Researcher: The site poses a double chemical problem: a strand whose backbone needs hydrogen-bond partners, and greasy side chains around it that need cover from water. The target is a PucR family transcriptional regulator from Nocardia, possibly a single domain, and the binder is a 69-residue minibinder.

Target: MIAENMPDTFAATITFAACDQLPTAVTHADELLEIVLRLGLRPGLYRFQDLALEYQLTRPGPARDRLAAEIAQLNSRSKLRETLRSYIASNGSRGCTARSLKVHPNTVDYRLSQITRLTGSNPVHPEGMWRLRSALLVHTFLETRPVAGADSVGYHDSTGRG

Starting binder: DEDLEVLPIPDVIEEDEDDEAAVIRIAPKISKEDAEEFVKLLNSALPPYEIDAELDDDGNLIVILKKKN

Folding the sequences together gives this model.
């Protein structure tokens, strides 16, 4: 909530610590910023509590691997992934999803049933939506890379080339 | 018509009163000139804090704020 007050062009993360714990705070702020950039979140100032769920879901380990594997069932089914993304973005609205994808609402219903069959989670129900939203979040994080360090144009070019 | 705006950092910092320091990491879209302006704004807005800012090895800005004792 408070993080939403940032200017349109900046994303920033903030963490807090005692002075003797600064290296840990730096690590956490770096990890949070990576999440903001890789998930394409809105520009703004983010605290640890603003991203606690995303942080937990993206930690390396068996839980992240399991969620990634669930959404991987849709890797060869780009229309199903696109439909799921649109359905989540439309907050579960069949009609908005159909308009966004330029298909009939019955096509959306069919694709949601195929998603259920392939993943085992039904996005029409709140529990299934939560599960698939989390899995898609992990998928997006793992597929997306922010602009890399030394090879990238942004930071070095802005400071080096002028 | 500047893209650089004053951030509401003081409100966020006050929420964690027990800690002595804060670390801010900022997205790589900021130029060196904009980073210097941002640090000037922080110094003027947060006089109770010691503010250190630097670019790391990847060219990303890091700002460390420590409460003055």

How do they meet?

Modeller: Every structure here is predicted, and every binding outcome is computed from those structures rather than measured. The binder's first strand, E20 to A27, pairs with the target's strand from A11 to A17. Its side chains meet target I14 and F16 on one face and a target helix on the other.

Researcher: The first step is V23P with R25E. Binder V23 and R25 make backbone hydrogen bonds to target T15 and T13 and lie against that helix, where R25 forms a salt bridge with D30. Is the binder predicted to attach better?

Modeller: No, far less well, and it has no reliable pose. Proline lacks the amide hydrogen used in strand pairing, and glutamate probably repels target D30. Either could be responsible. The start remains the working design.

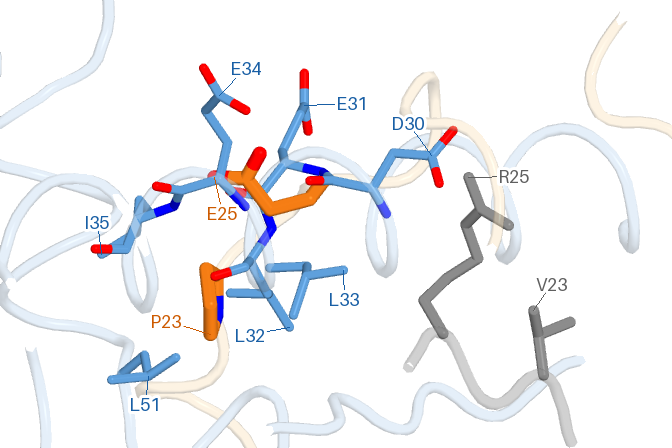
V23P and R25E near target D30 and L33, with old side chains gray, new ones orange and target residues blue. Throughout, dashed lines are the polar contacts of just the one model drawn; a bond that most other predictions lack is treated as absent in the text.

Researcher: Binder K29, in a loop, has no steady target contact. Could K29H weaken the interaction?

Modeller: Unlikely; it is predicted to stay similar. Histidine finds no partner either. Binder I9 and L41 pick up target I2 and N5 without evident benefit, and the mutation is dropped.

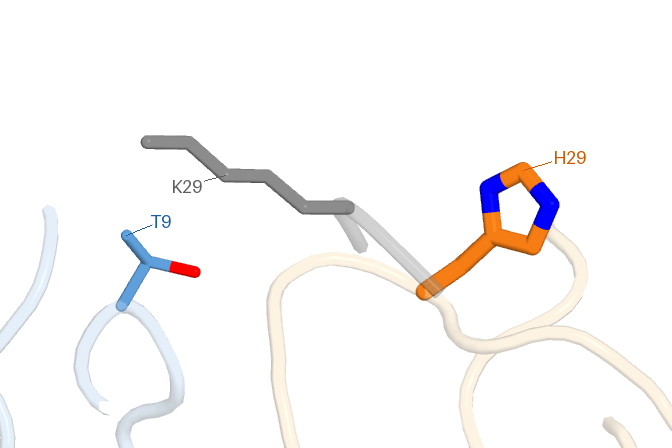
K29H with target T9.

Researcher: Binder A21 bonds to target A17 through its backbone. What's the binding outcome of A21I?

Modeller: No meaningful shift is predicted, so A21 stays. Isoleucine keeps the bond and touches target A17, A18, C19 and L22 as the pose moves. There seems to be room here, but little reward for filling it.

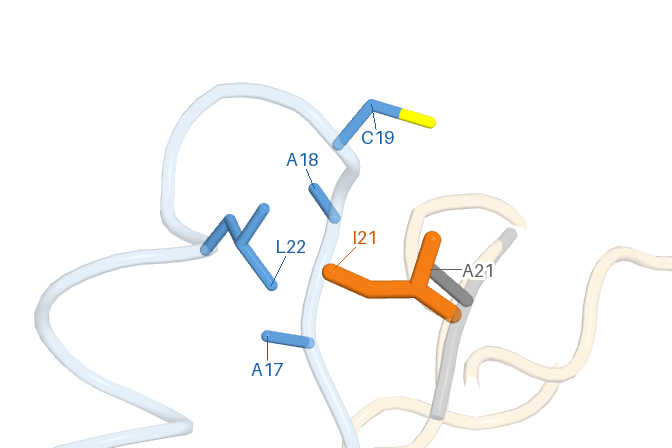
A21I with target A17, A18, C19 and L22.

Researcher: Binder loop residue D19 rests on target F16, just before A21 pairs with target A17. Is D19G with A21P a gain in affinity?

Modeller: No, predicted affinity falls, and the binder's placement becomes uncertain. Proline probably disrupts the pairing, though glycine could also loosen the loop.

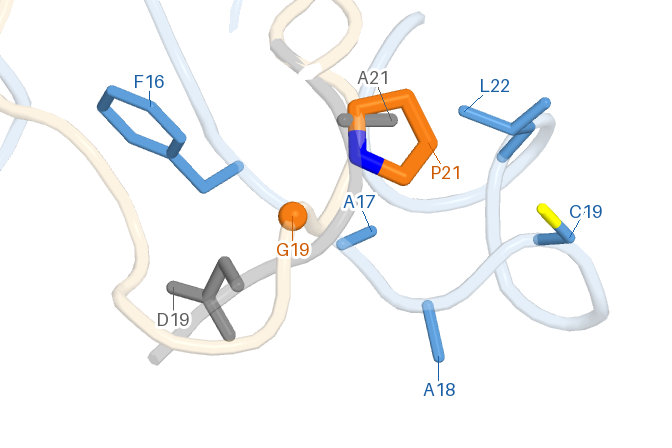
D19G and A21P near target F16 and A17.

Researcher: Binder loop residue P28 grazes target L37, and K66, in the binder's third strand, leans on target C19. Does P28I with K66E improve attachment?

Modeller: No, predicted attachment is far poorer, with no dependable pose. Losing proline may reshape the end of the pairing strand, and the charge reversal adds acid to an already acidic binder. Their effects can't be separated.

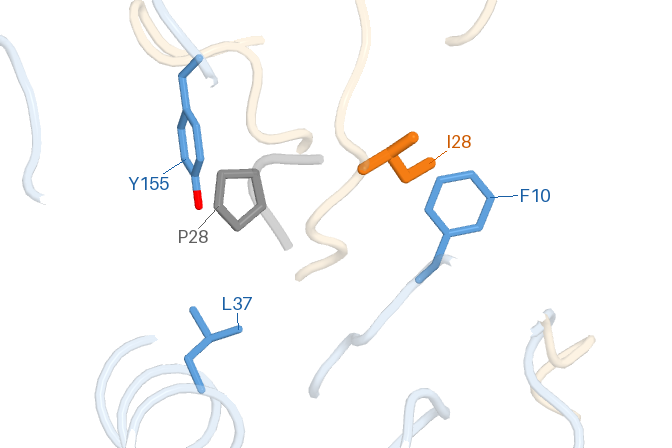
P28I near target F10 and L37.

Researcher: Binder I24, midway along the pairing strand, sits against target I14. Could I24H weaken the interaction?

Modeller: Yes, it is predicted to weaken it greatly, and no convincing complex emerges. A polar ring probably substitutes poorly in a snug contact between two aliphatic side chains.

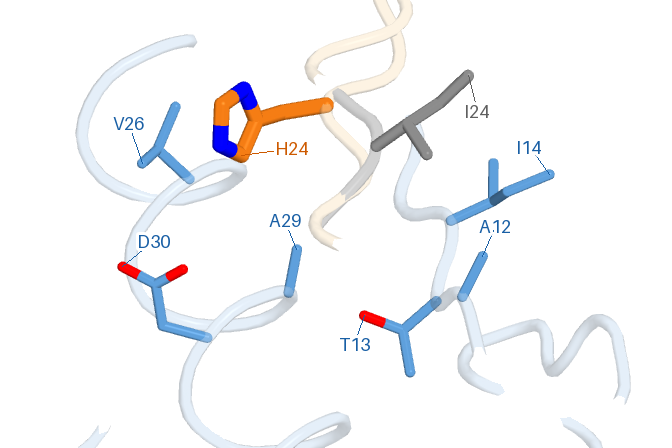
I24H near target A12, T13 and I14.

Researcher: What's the outcome of A21P with K66E, where the old residues bond to target A17 and touch target C19?

Modeller: A predicted reduction, with the pose unresolved. Both variants containing A21P fare worse while isoleucine is tolerated, which suggests a backbone problem. Still, neither A21P nor K66E appears alone.

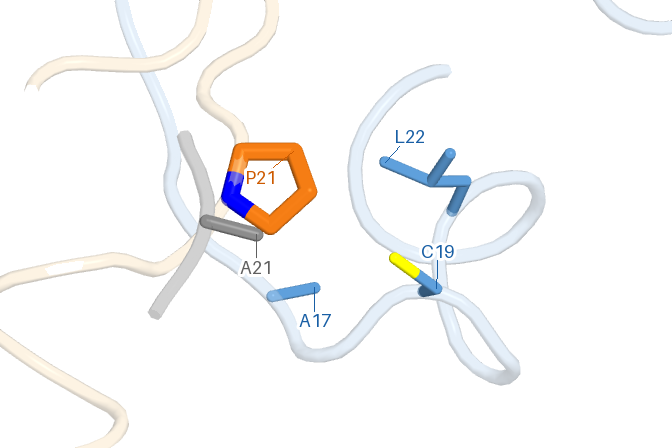
A21P with target A17, C19 and L22.

Researcher: Binder A22 nestles against target I14 and F16, while R25 bridges to target D30. Does A22S with R25K gain affinity?

Modeller: No, it reduces predicted affinity and leaves no trustworthy pose. Serine may bring an unsatisfied hydroxyl into a greasy spot, or lysine may replace arginine imperfectly.

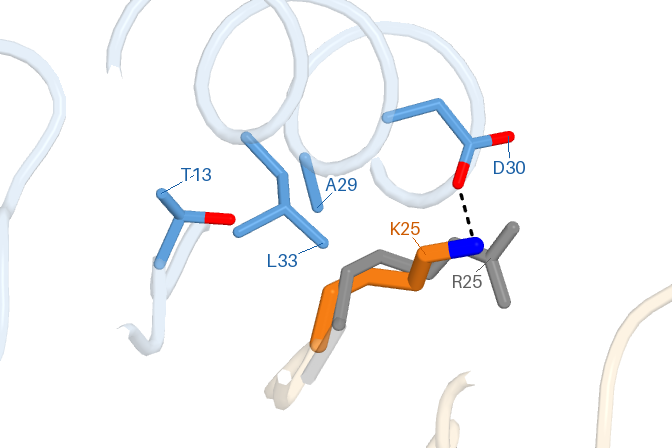
R25K with target T13, A29, D30 and L33.

Researcher: Binder strand residue I26 only brushes target A11, A12 and L33. Does the binder attach better after I26K?

Modeller: No, it is predicted to attach far less well, with no settled placement. Such light contacts don't explain so large a loss. Perhaps lysine buries a charge or disturbs the binder's own core.

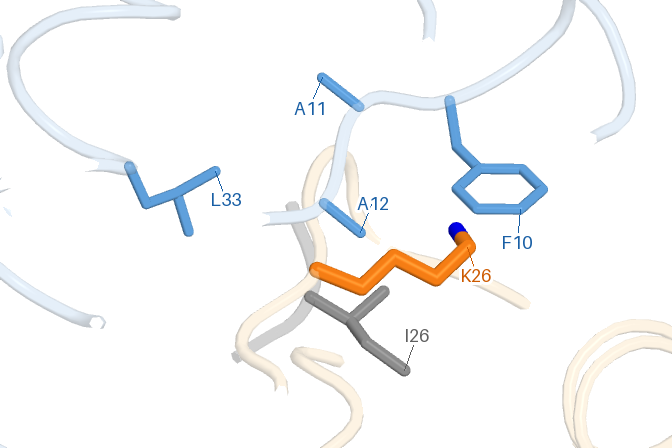
I26K with target F10, A11, A12 and L33.

Researcher: Binder loop residues S31 and D58 have no lasting target contacts. Could S31N with D58E weaken the interaction?

Modeller: Unlikely; modelled binding stays similar, and neither is kept. The pose moves, N31 remains free and E58 just skims target A148, consistent with mild changes at the periphery.

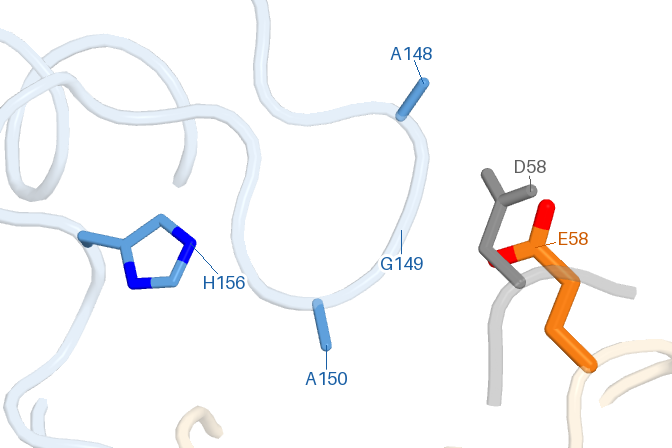
D58E near target A148 and G149.

Researcher: What's the outcome of A22E alone, replacing the binder's methyl group beside target I14 and F16?

Modeller: A reduction in predicted binding, without a reliable pose. A larger, charged group probably suits this nonpolar patch badly, and a dislike of polarity would also fit the serine variant.

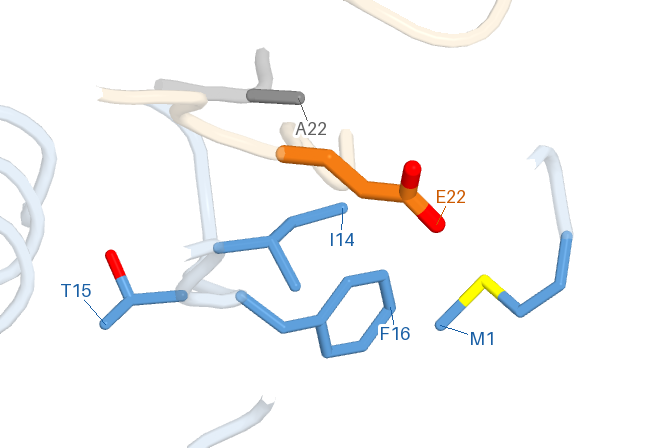
A22E near target I14, T15 and F16.

Researcher: D1 and L4, in the binder's N-terminal loop, make no steady target contact. Is D1S with L4G a gain in affinity?

Modeller: Yes, predicted affinity improves, and both enter the working design. Neither new residue engages the target, but the pose shifts, bringing binder A21, F38 and L65 against target L22, L45 and F16, respectively. The effect looks indirect, and its cause is unclear.

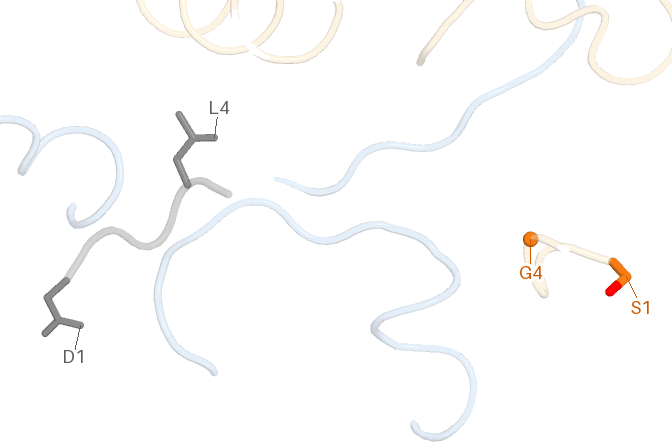
D1S and L4G, with no target residue close enough to draw.

Researcher: D34, in the binder's second helix, lightly touches target M6. Does the binder attach better after D34Q?

Modeller: Yes, it is predicted to attach better, and the mutation is kept. Q34 has no steady contact at this step. In the shifted pose, binder I9 reaches target L45 and binder V12 meets target I14 and F16, while the F38 and L65 contacts lapse. Removing a charge may let the binder settle differently.

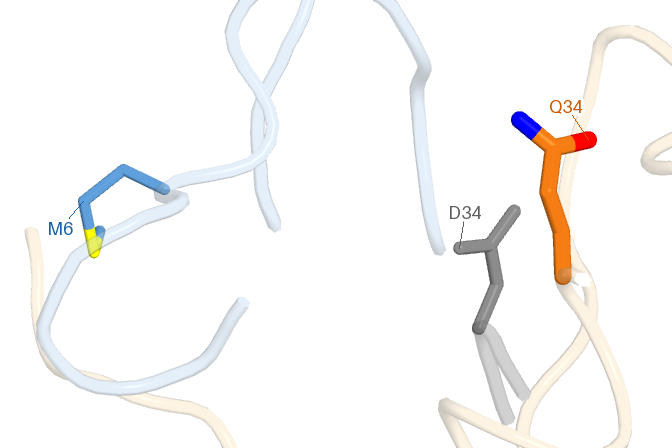
D34Q with target M6.

Researcher: Binder D19 now touches target F16 and A17, and F38 in the second helix has no steady target partner. Could D19S with F38G weaken the interaction?

Modeller: Yes, the prediction is weaker. S19 keeps only F16, and G38 has no partner. Despite new contacts elsewhere, binder V12 loses target I14, F16 and L45. Glycine may destabilize the helix, though serine could contribute.

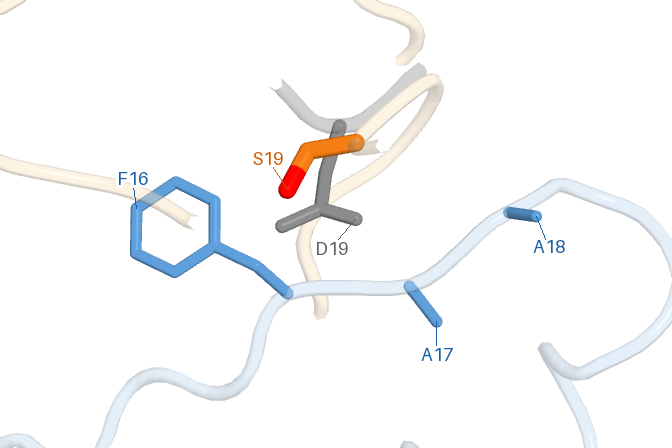
D19S with target F16, A17 and A18.

Researcher: Binder R25 holds target T13, A29 and D30, while K29 remains free. What's the outcome of R25K with K29G?

Modeller: A predicted reduction. Lysine keeps those contacts, salt bridge included, and G29 makes none. However, the pose moves, binder I9 and V12 lose target L45, and V12 also leaves target F16. Lysine's different geometry or a looser loop might be the cause.

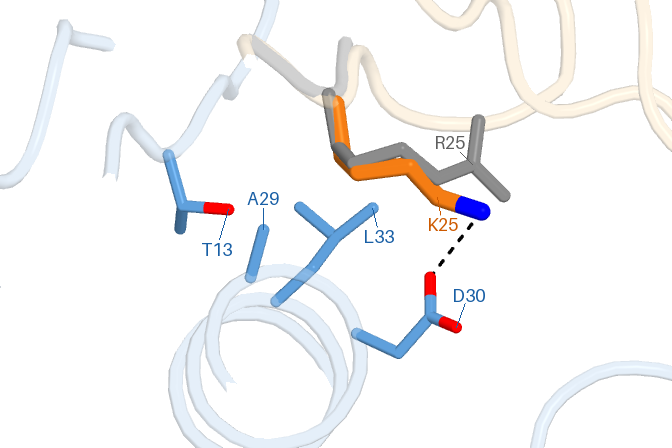
R25K beside target T13, A29 and D30.

Researcher: Is D19A, at the binder's loop contact with target F16 and A17, a gain-of-affinity mutation?

Modeller: No, predicted affinity is about unchanged, so D19 stays. Alanine still touches F16. Binder L7 gains target L45, and binder R25 loses some contact with target D30. The carboxylate seems dispensable, which casts suspicion on A21P and F38G in the earlier pairs.

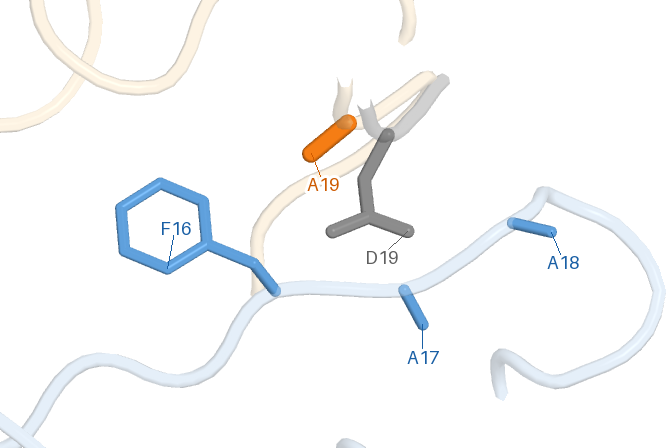
D19A with target F16, A17 and A18.

Researcher: In the binder's loops, P8 has no steady target contact and P28 lies against target F10. Does P8M with P28G improve attachment?

Modeller: Yes, predicted attachment improves, and both are kept. M8 lies along target M1, I2, A3 and E4, while G28 only grazes F10. Binder I9 gains a backbone hydrogen bond with target I2, and binder L7 meets target L45 and R47. Methionine plausibly helps secure the target's N-terminus, but neither mutation is isolated.

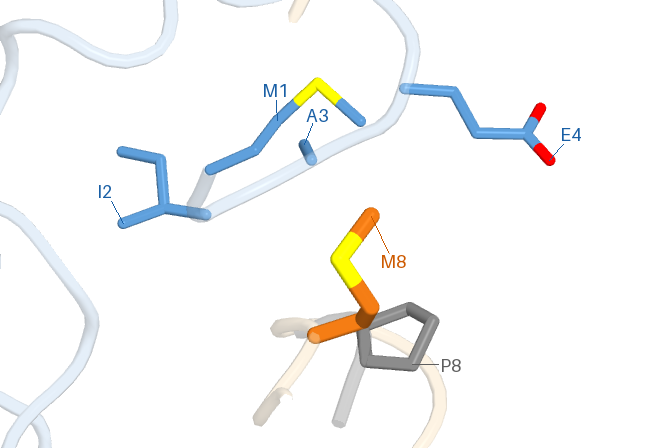
P8M with target M1, I2, A3 and E4.

Researcher: Which design is best overall?

Modeller: The one carrying D1S, L4G, P8M, P28G and D34Q. It is predicted to bind far better than the start, with a confidently modelled interface.

Final binder: SEDGEVLMIPDVIEEDEDDEAAVIRIAGKISKEQAEEFVKLLNSALPPYEIDAELDDDGNLIVILKKKN

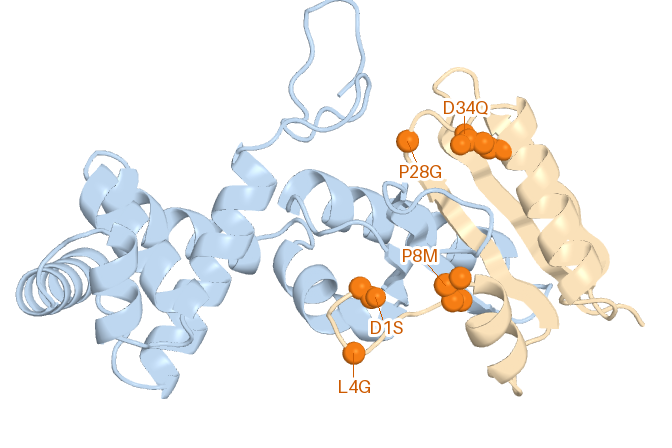
The final complex, with the target pale blue, the binder pale orange and side chains that differ from the start as orange spheres.

Researcher: What does this target want from a binder?

Modeller: The predictions favor an unbroken binder strand from E20 to A27, pairing with target A11, T13, T15 and A17. One face carries small, nonpolar A22 and aliphatic I24 against target I14 and F16, with hydrophobic I26 near target F10. On the other, binder V23, I62 and I64 cover the target helix, and R25 pairs with target D30. The favored design also lays binder M8 along the target's N-terminus and nonpolar L7, I9 and V12 over target L45.

They argue against charged or polar replacements at binder positions 22, 24 and 26. Less certainly, because these mutations come in pairs, they disfavor proline at 21 or 23, replacing R25, isoleucine at 28, glycine at 38 and glutamate at 66.